The starting design is an 81-residue, three-helix minibinder set against a DUF2442 domain-containing protein from Acetobacter. All structures and outcomes here are computed, so they are plausible predictions that no measurement has verified.

Target sequence: MANDMNYQTAREADTLHRATVPHAVSARLIRARRALHVTLSNGVEMSVPVDLLQDLHGASLNDLAKIEITPLGNGLHWPRLDADVLVEGLIAEISQKGCTSG

Starting binder sequence: SRLYRMKVKKVGKKAKKKIEKAKSLEEAKNLFNEAISEMLALIDEMKSLGYKRKSILVVLDELEAAQRDLFPVIDEVEANN

Predicted structure:
Amino acid sequence: MANDMNYQTAREADTLHRATVPHAVSARLIRARRALHVTLSNGVEMSVPVDLLQDLHGASLNDLAKIEITPLGNGLHWPRLDADVLVEGLIAEISQKGCTSG
Amino acid sequence: SRLYRMKVKKVGKKAKKKIEKAKSLEEAKNLFNEAISEMLALIDEMKSLGYKRKSILVVLDELEAAQRDLFPVIDEVEANN
Repeated sequence: MANDMNYQTAREADTLHRATVPHAVSARLIRARRALHVTLSNGVEMSVPVDLLQDLHGASLNDLAKIEITPLGNGLHWPRLDADVLVEGLIAEISQKGCTSG
Repeated sequence: SRLYRMKVKKVGKKAKKKIEKAKSLEEAKNLFNEAISEMLALIDEMKSLGYKRKSILVVLDELEAAQRDLFPVIDEVEANN
């Protein structure tokens, strides 16, 4: 009985998260600009200078070029740096820089 | 986060194999819950070792993906039993 509720609750939560939260579907380094280019599931594209991201600041282009998207697209991982960046963190960086009207 | 992402993947793969052999939906759901509990223990271990929040959340993403991958396996067990 409790097991049925835990499984069903997990299944319903997974469906809701995918329907409501955009996630990364591609990520690449733009070497010429030292910028991270990310495409989200809702069609939004964003370009973030890597030096604005604390864990990537100052890293070599070769270390930055290898990027893994986490399985559900909520994070990015750089295996050569063992660094992680959350998609929510990228959105926050863009919102803070692009939105000063508040 | 690579080490713990690999540990979570391993738990998920073992659970998938066990669930594929389940002979009832109830057994499959119990195996599912057991696997998720094991993965959450890995998250707790990361927290106790002082991993950054970013790294913990990236491993949680791996956990949620492993969880999602088990749903069709459980559905197959239900369909066959």

The binder's third helix supplies most of the interface. Its early turns meet target Asp55, Asp84, Leu86 and Glu88, its middle crosses the target loop from Thr70 to Asn74, and its far end lies on the target helix bearing Tyr7, Arg11 and Asp14. The binder's second helix also rests against Tyr7 and its neighbors, while the binder's N-terminal segment reaches target Glu68, His77, Asp82 and Asp84. Each round makes one or more swaps in the incumbent, the best binder so far.

## Round 1

In the F32P/E64K variant, the binder's predicted hold on the target is weaker. Binder Phe32, in helix 2, lies against target Tyr7 and Ala10, whereas proline makes no lasting contact and may distort the helix. Binder Lys64 gains packing with target Leu72. The lost ring is the likelier cause, although the swaps are not separated.

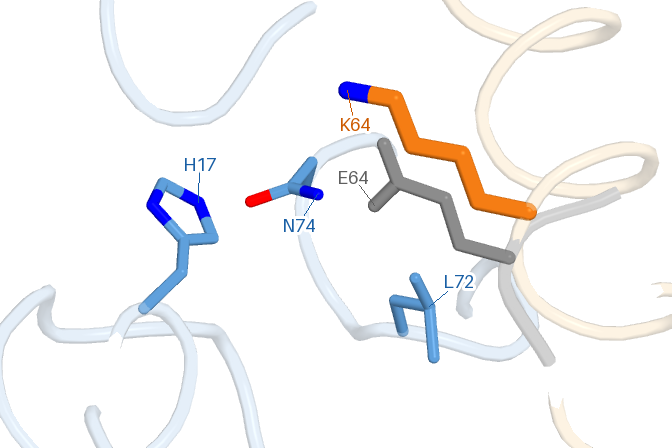
E64K near target His17, Leu72 and Asn74, with the old side chain gray, the new one orange and target residues blue. Throughout, dashed lines are the polar contacts of just the one model drawn; a bond that most other predictions lack is treated as absent in the text.

## Round 2

The likely effect of S55H is that binding gets stronger. Binder Ser55, early in helix 3, hydrogen-bonds to Asp84 on a target strand. Histidine keeps that bond and also packs against the aspartate, which probably explains the gain, even though binder Arg5 loses contact with target His77. S55H is carried forward.

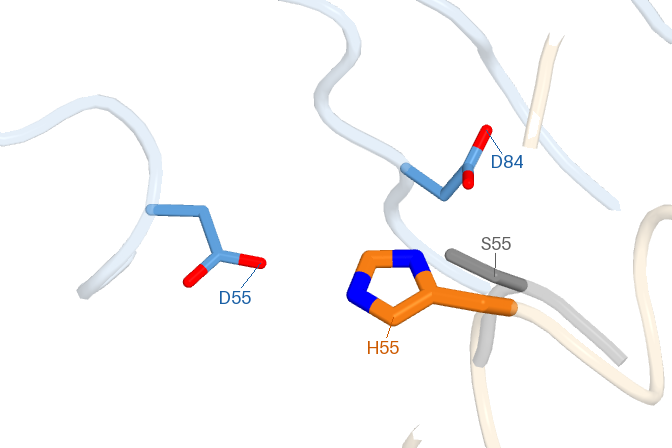
S55H beside target Asp55 and Asp84.

## Round 3

Introducing V58I/D61E/R68N/F71L gives a steep decline in predicted binding. Binder Ile58 and Glu61 touch more of the target than their predecessors, and Leu71 retains the phenylalanine's partners. Binder Asn68, however, scarcely reaches target Asp14 and Arg18, against which the arginine lies. The added contacts evidently do not ensure a better fit, and no single helix 3 swap can be blamed.

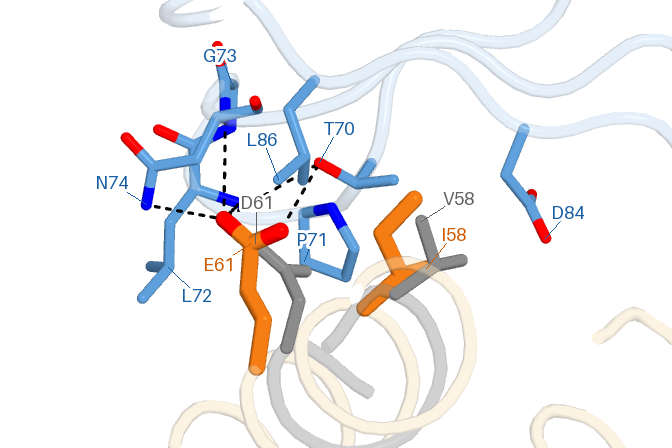
D61E and V58I with the target's Thr70 to Asn74 loop, Asp84 and Leu86.

## Round 4

Judged against the incumbent, the I36T/K54A/L57Y/E64A variant's modelled hold is firmer. Binder Ala54 packs against target Asp84, and the salt bridge to target Asp55 passes from binder Lys54 to Lys52. Binder Tyr57 covers target Leu86, as the leucine does, while positions 36 and 64 make little or no contact in either form. Closer seating on the target strand is one possible explanation. All four swaps are kept and share the credit.

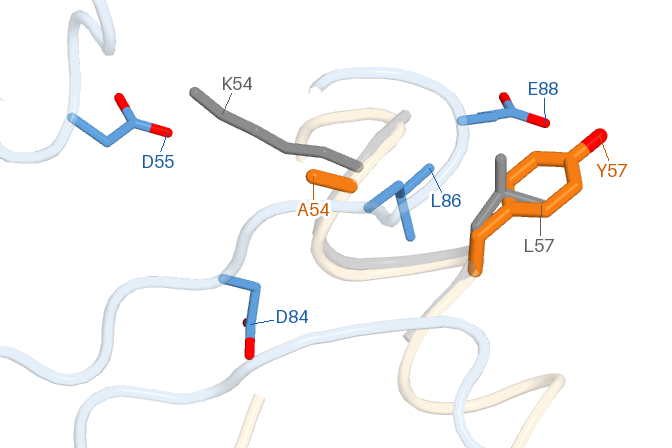
K54A and L57Y near target Asp55, Asp84, Leu86 and Glu88.

## Round 5

For this target, V58Q/D61N/E62M/R68H is predicted to be highly unfavorable. Binder Asp61 hydrogen-bonds to target Thr70, Asn74 and the loop backbone, but asparagine keeps only the bond to the Asn74 side chain. Binder Gln58 leaves target Thr70, binder Met62 leaves target Pro71, and binder His68 replaces a salt bridge to target Asp14 with a hydrogen bond. The binder shifts and sheds N-terminal contacts, suggesting that the middle of helix 3 helps position the whole molecule.

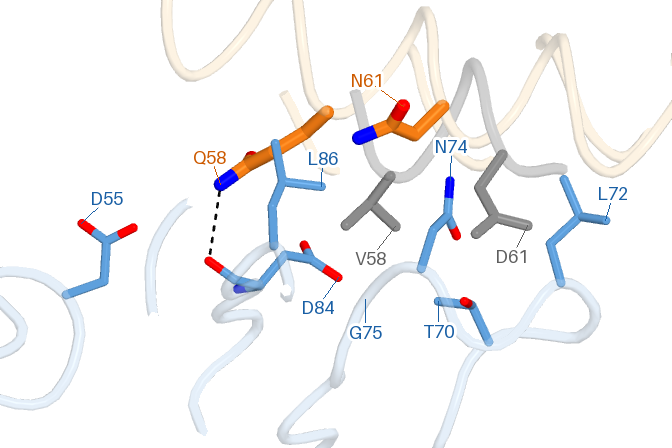
D61N and V58Q amid target Thr70, Leu72, Asn74, Asp84 and Leu86.

## Round 6

In the T36L/Y57A/A65G/D75E variant, the computed hold is essentially unchanged. Binder Ala57 still touches target Leu86, and binder Glu75 preserves the salt bridge to target Arg11. Binder Gly65 gives up most of the alanine's contact with target Pro71 and Leu72, but binder Ala64 settles against that leucine. Binder Leu36 only grazes target Asn6. The incumbent stays.

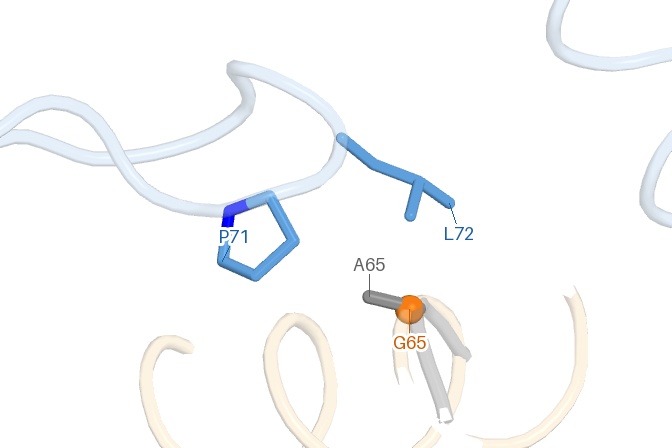
A65G opposite target Pro71 and Leu72.

## Round 7

The expected effect of S1H/A64S is that binding gets weaker. At the binder's N-terminus, His1 bonds to target Asp82 and Asp84 but lacks the serine's backbone bond to Asp82. Binder position 64 only brushes target Leu72 either way, while binder Asp61 loses its bond to the backbone of target Asn74. Either loss could matter.

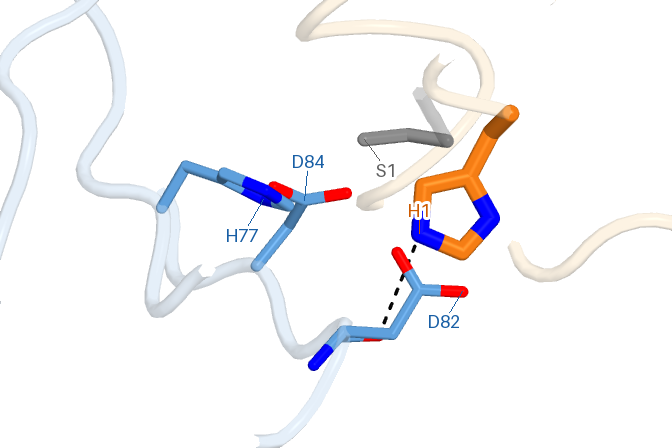
S1H with target His77, Asp82 and Asp84.

## Round 8

Introducing R53E/H55S/V58I/A64Y brings a large drop in predicted binding. Reversing the charge at binder position 53 removes the salt bridge to target Glu88, and binder Ser55 surrenders the histidine's packing against target Asp84, undoing an earlier gain. New contacts from binder Ile58 and Tyr64, to target Gly75 and Met5 respectively, do not rescue the variant.

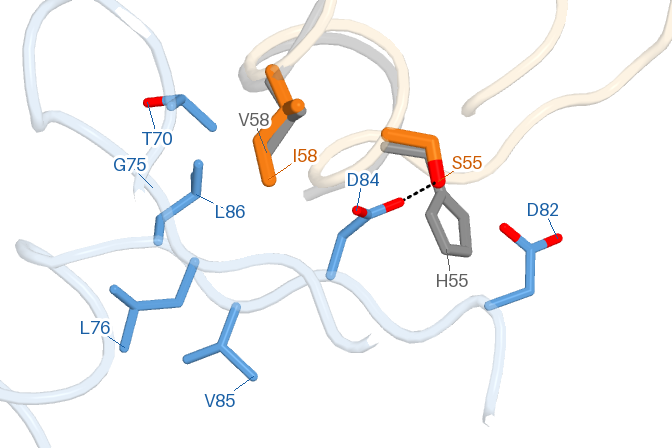
V58I and H55S near target Thr70, Gly75, Asp82, Asp84 and Leu86.

## Round 9

Relative to the incumbent, the F32Y/Y57K/R68G/D75R variant's modelled hold is much looser. Glycine removes binder Arg68's salt bridge to target Asp14 and most of its packing, and may destabilize helix 3. Binder Arg75 faces target Arg11, turning an attraction into a probable repulsion. Binder Tyr32 keeps target Tyr7 but loses Ala10. Together these changes appear to outweigh a new salt bridge from binder Lys57 to target Glu88.

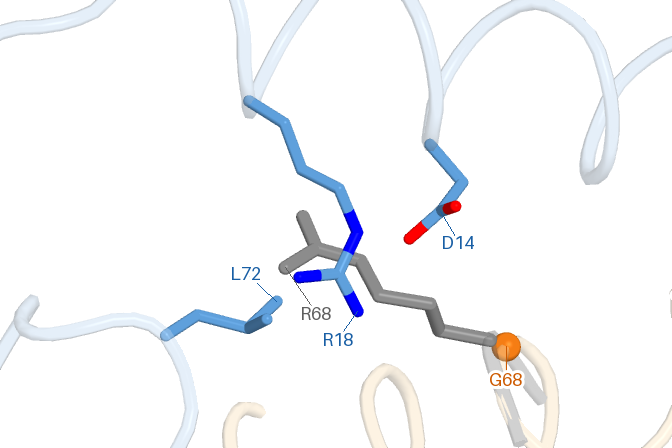
R68G facing target Asp14, Arg18 and Leu72.

## Round 10

N33Y/A65G is computed to be favorable for binding. In helix 2, binder Asn33 touches target Asn6 and bonds to the backbone of target Tyr7; tyrosine trades that bond for packing across target Asn3 and Asn6. Binder Gly65 again loses most of its loop contact as binder Ala64 meets target Leu72. The broad ring may be the main contributor, since A65G also appears in the neutral set of round 6, but neither swap is tested alone. Both are carried forward.

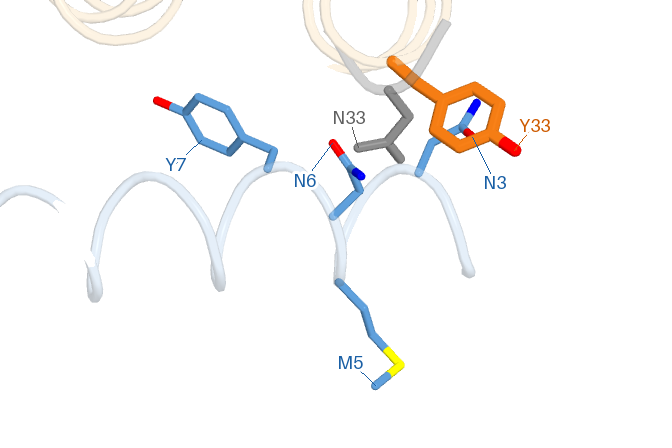
N33Y alongside target Asn3, Met5, Asn6 and Tyr7.

## Round 11

In the D61E variant, the predicted hold on the target is far weaker. Binder Glu61 keeps the aspartate's charge and its hydrogen bonds to the target loop, even adding one to the backbone of target Gly73. The contacts therefore do not explain the result. Possibly the extra methylene fits only with strain in a site suited to aspartate's shorter reach.

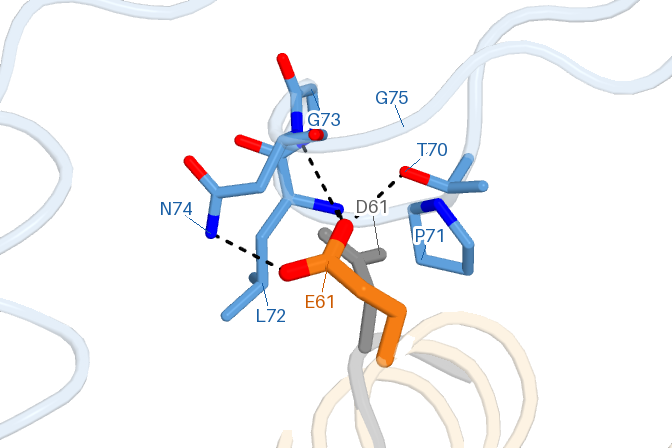
D61E against the target segment from Thr70 to Gly75.

## Round 12

The likely effect of A64F is that binding gets neither appreciably stronger nor weaker. Alanine and phenylalanine at this helix 3 position both rest on target Leu72, and the ring finds no further partner. The site appears to accept bulk without rewarding it, and the incumbent keeps Ala64.

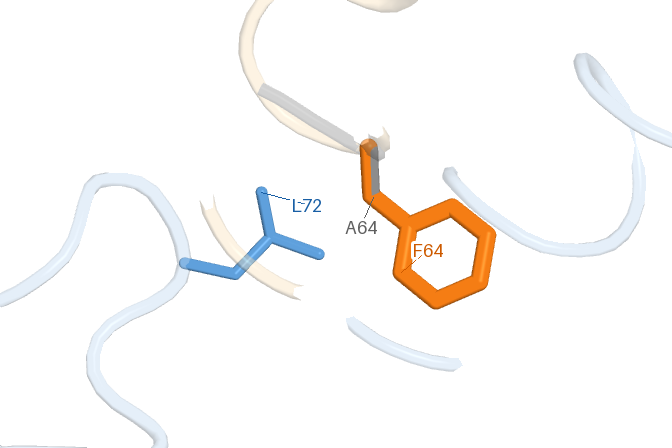
A64F next to target Leu72.

## Round 13

Introducing K29H/D61N produces a sharp decline in computed binding. Binder His29 exchanges the lysine's salt bridge to target Asp4 for a hydrogen bond and also touches target Asn3. Binder Asn61 still bonds to target Thr70 and the Leu72 backbone, but no longer to Asn74. An amide probably suits this cluster of hydrogen-bond donors less well than a carboxylate, though the lost lysine charge may contribute.

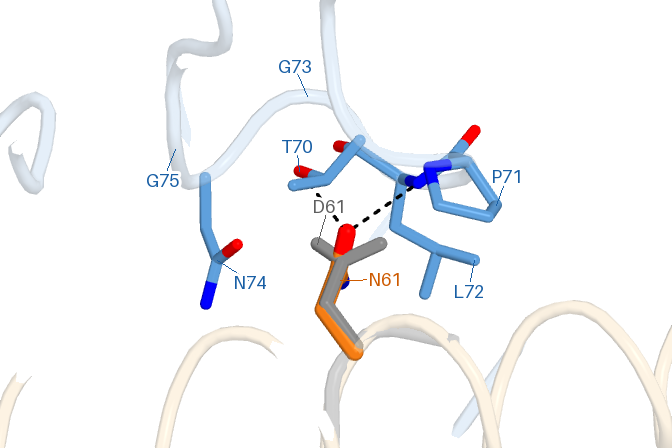
D61N with target residues Thr70 through Gly75.

## Round 14

Compared with the incumbent, the S1H variant's predicted hold is looser. Binder His1 adds side-chain contacts with target Asp82, but the backbone bonds from binder positions 1 and 2 to that residue disappear. This swap alone thus carries a cost, perhaps because a small serine lets the main chain approach the target strand more closely.

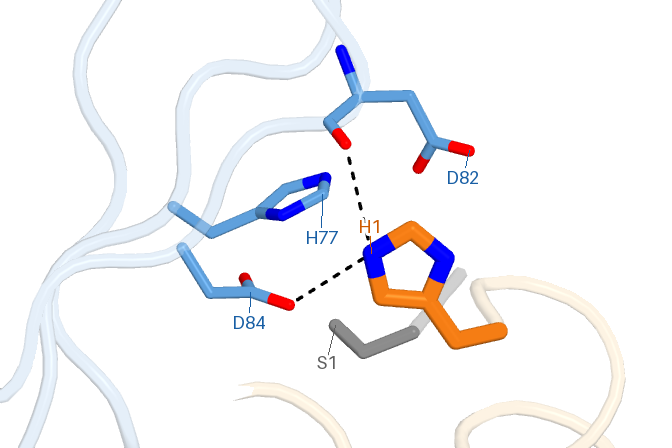
S1H near target His77, Asp82 and Asp84.

## Round 15

R2Y/V58K/D61S/F71K is predicted to be strongly unfavorable. The variant cannot be placed reliably on the target, so its contacts are unknown. In the incumbent, binder Arg2 bonds through its backbone to target Asp82, binder Val58 packs against target Thr70 and Asp84, and binder Asp61 and Phe71 engage the target loop and helix. Charging two nonpolar sites while removing the carboxylate plausibly disrupts much of the interface.

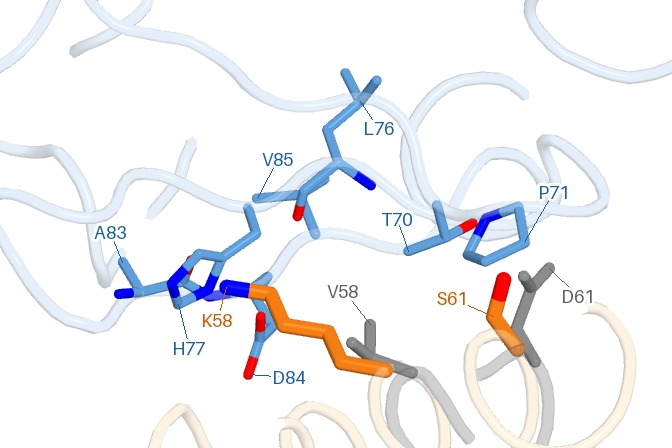
D61S and V58K, laid onto the incumbent's pose, near target Thr70, Pro71, His77 and Asp84.

## Round 16

In the R53H/F71N variant, the modelled hold is weaker. Binder Phe71 spans target Tyr7, Ala10, Arg11 and Asp14, whereas the small, polar asparagine reaches only Arg11. Binder His53 loses the arginine's salt bridge to target Glu88, and binder Arg68 loses its own to target Asp14. Both ends of helix 3 suffer, so the cost cannot be apportioned.

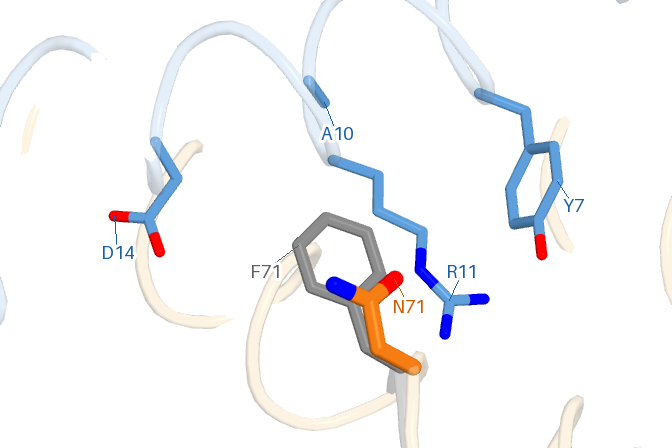
F71N over target Tyr7, Ala10, Arg11 and Asp14.

## Round 17

The expected effect of R5L/R53D/F71W/D75W is that binding gets much weaker. No trustworthy arrangement of the complex emerges. The swaps remove binder Arg5, Arg53 and Asp75, which in the incumbent pair with target Glu68, Glu88 and Arg11, respectively. That loss of complementary charge could suffice, leaving it unclear whether tryptophan fits at binder position 71.

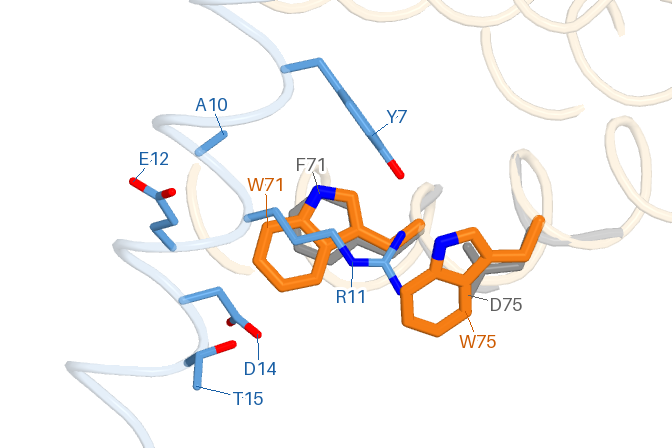
F71W and D75W, superimposed on the incumbent's pose, near target Tyr7, Ala10, Arg11 and Asp14.

## Round 18

Introducing F71L gives a decline in predicted binding. Binder Leu71 retains target Tyr7 and Arg11 but loses Ala10 and Asp14, and binder Arg68 again forfeits its salt bridge to target Asp14 and its contact with target Leu72. Hydrophobicity alone seems insufficient. Leucine does reach all of the ring's partners in round 3, so the phenylalanine may simply cover this patch more dependably.

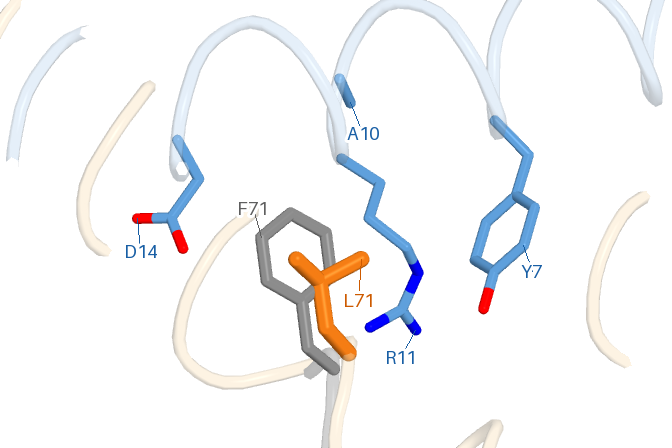
F71L beside target Tyr7, Ala10, Arg11 and Asp14.

## Round 19

Judged against the incumbent, the R5E/K29L variant's computed hold is far looser. In helix 1, binder Glu5 loses the arginine's salt bridge and places a negative charge near target Glu68 and Asp84. Binder Leu29 still lies against target Asp4 and Tyr7 but cannot pair with the aspartate's charge. Both swaps remove basic side chains from acidic surroundings, a probable reason for the decline.

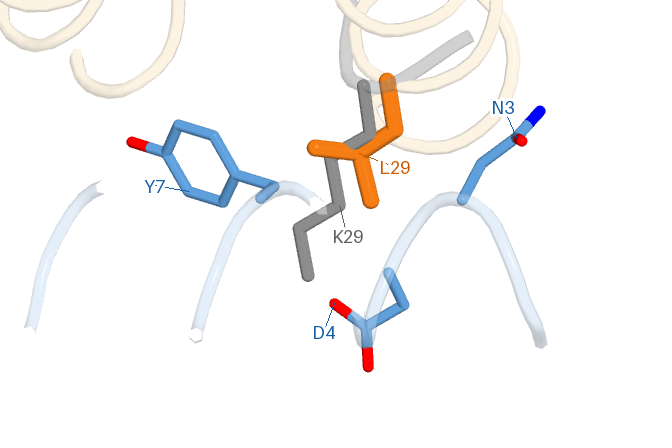
K29L with target Asn3, Asp4 and Tyr7.

## The best design and what the target favors

The best design is the round 10 variant, which carries N33Y/I36T/K54A/S55H/L57Y/E64A/A65G. It is predicted to bind far better than the starting design, and its interface is modelled with confidence.

Final binder sequence: SRLYRMKVKKVGKKAKKKIEKAKSLEEAKNLFYEATSEMLALIDEMKSLGYKRAHIYVVLDELAGAQRDLFPVIDEVEANN

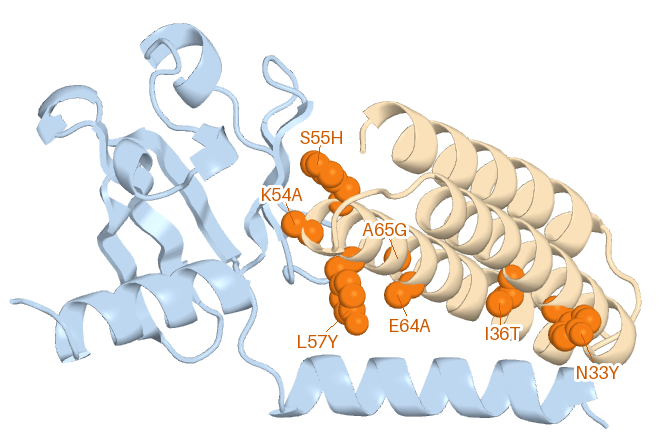
The final complex, with the target pale blue, the binder pale orange and side chains that differ from the start as orange spheres.

The predictions most clearly favor aspartate at binder position 61, bonded into the target's Thr70 to Asn74 loop. Every variant replacing it fares far worse, including glutamate alone. Single swaps also support binder Phe71, a broad ring on the target helix; binder His55, which both bonds to and packs against target Asp84; and binder Ser1, whose small size seems to permit backbone bonding to target Asp82.

Combined swaps give less direct support for matching charges: binder Arg5, Lys29, Arg53 and Arg68 opposite target Glu68, Asp4, Glu88 and Asp14, and an acid at binder position 75 opposite target Arg11. They also point to rings at binder positions 32 and 33 and to keeping binder Val58. Binder positions 36, 57, 64 and 65 appear more permissive.

The predictions disfavor reversing paired charges, putting proline in helix 2, and shrinking the side chains at binder positions 68 and 71. They also caution against enlarging a side chain merely to add contacts where a short one already fits.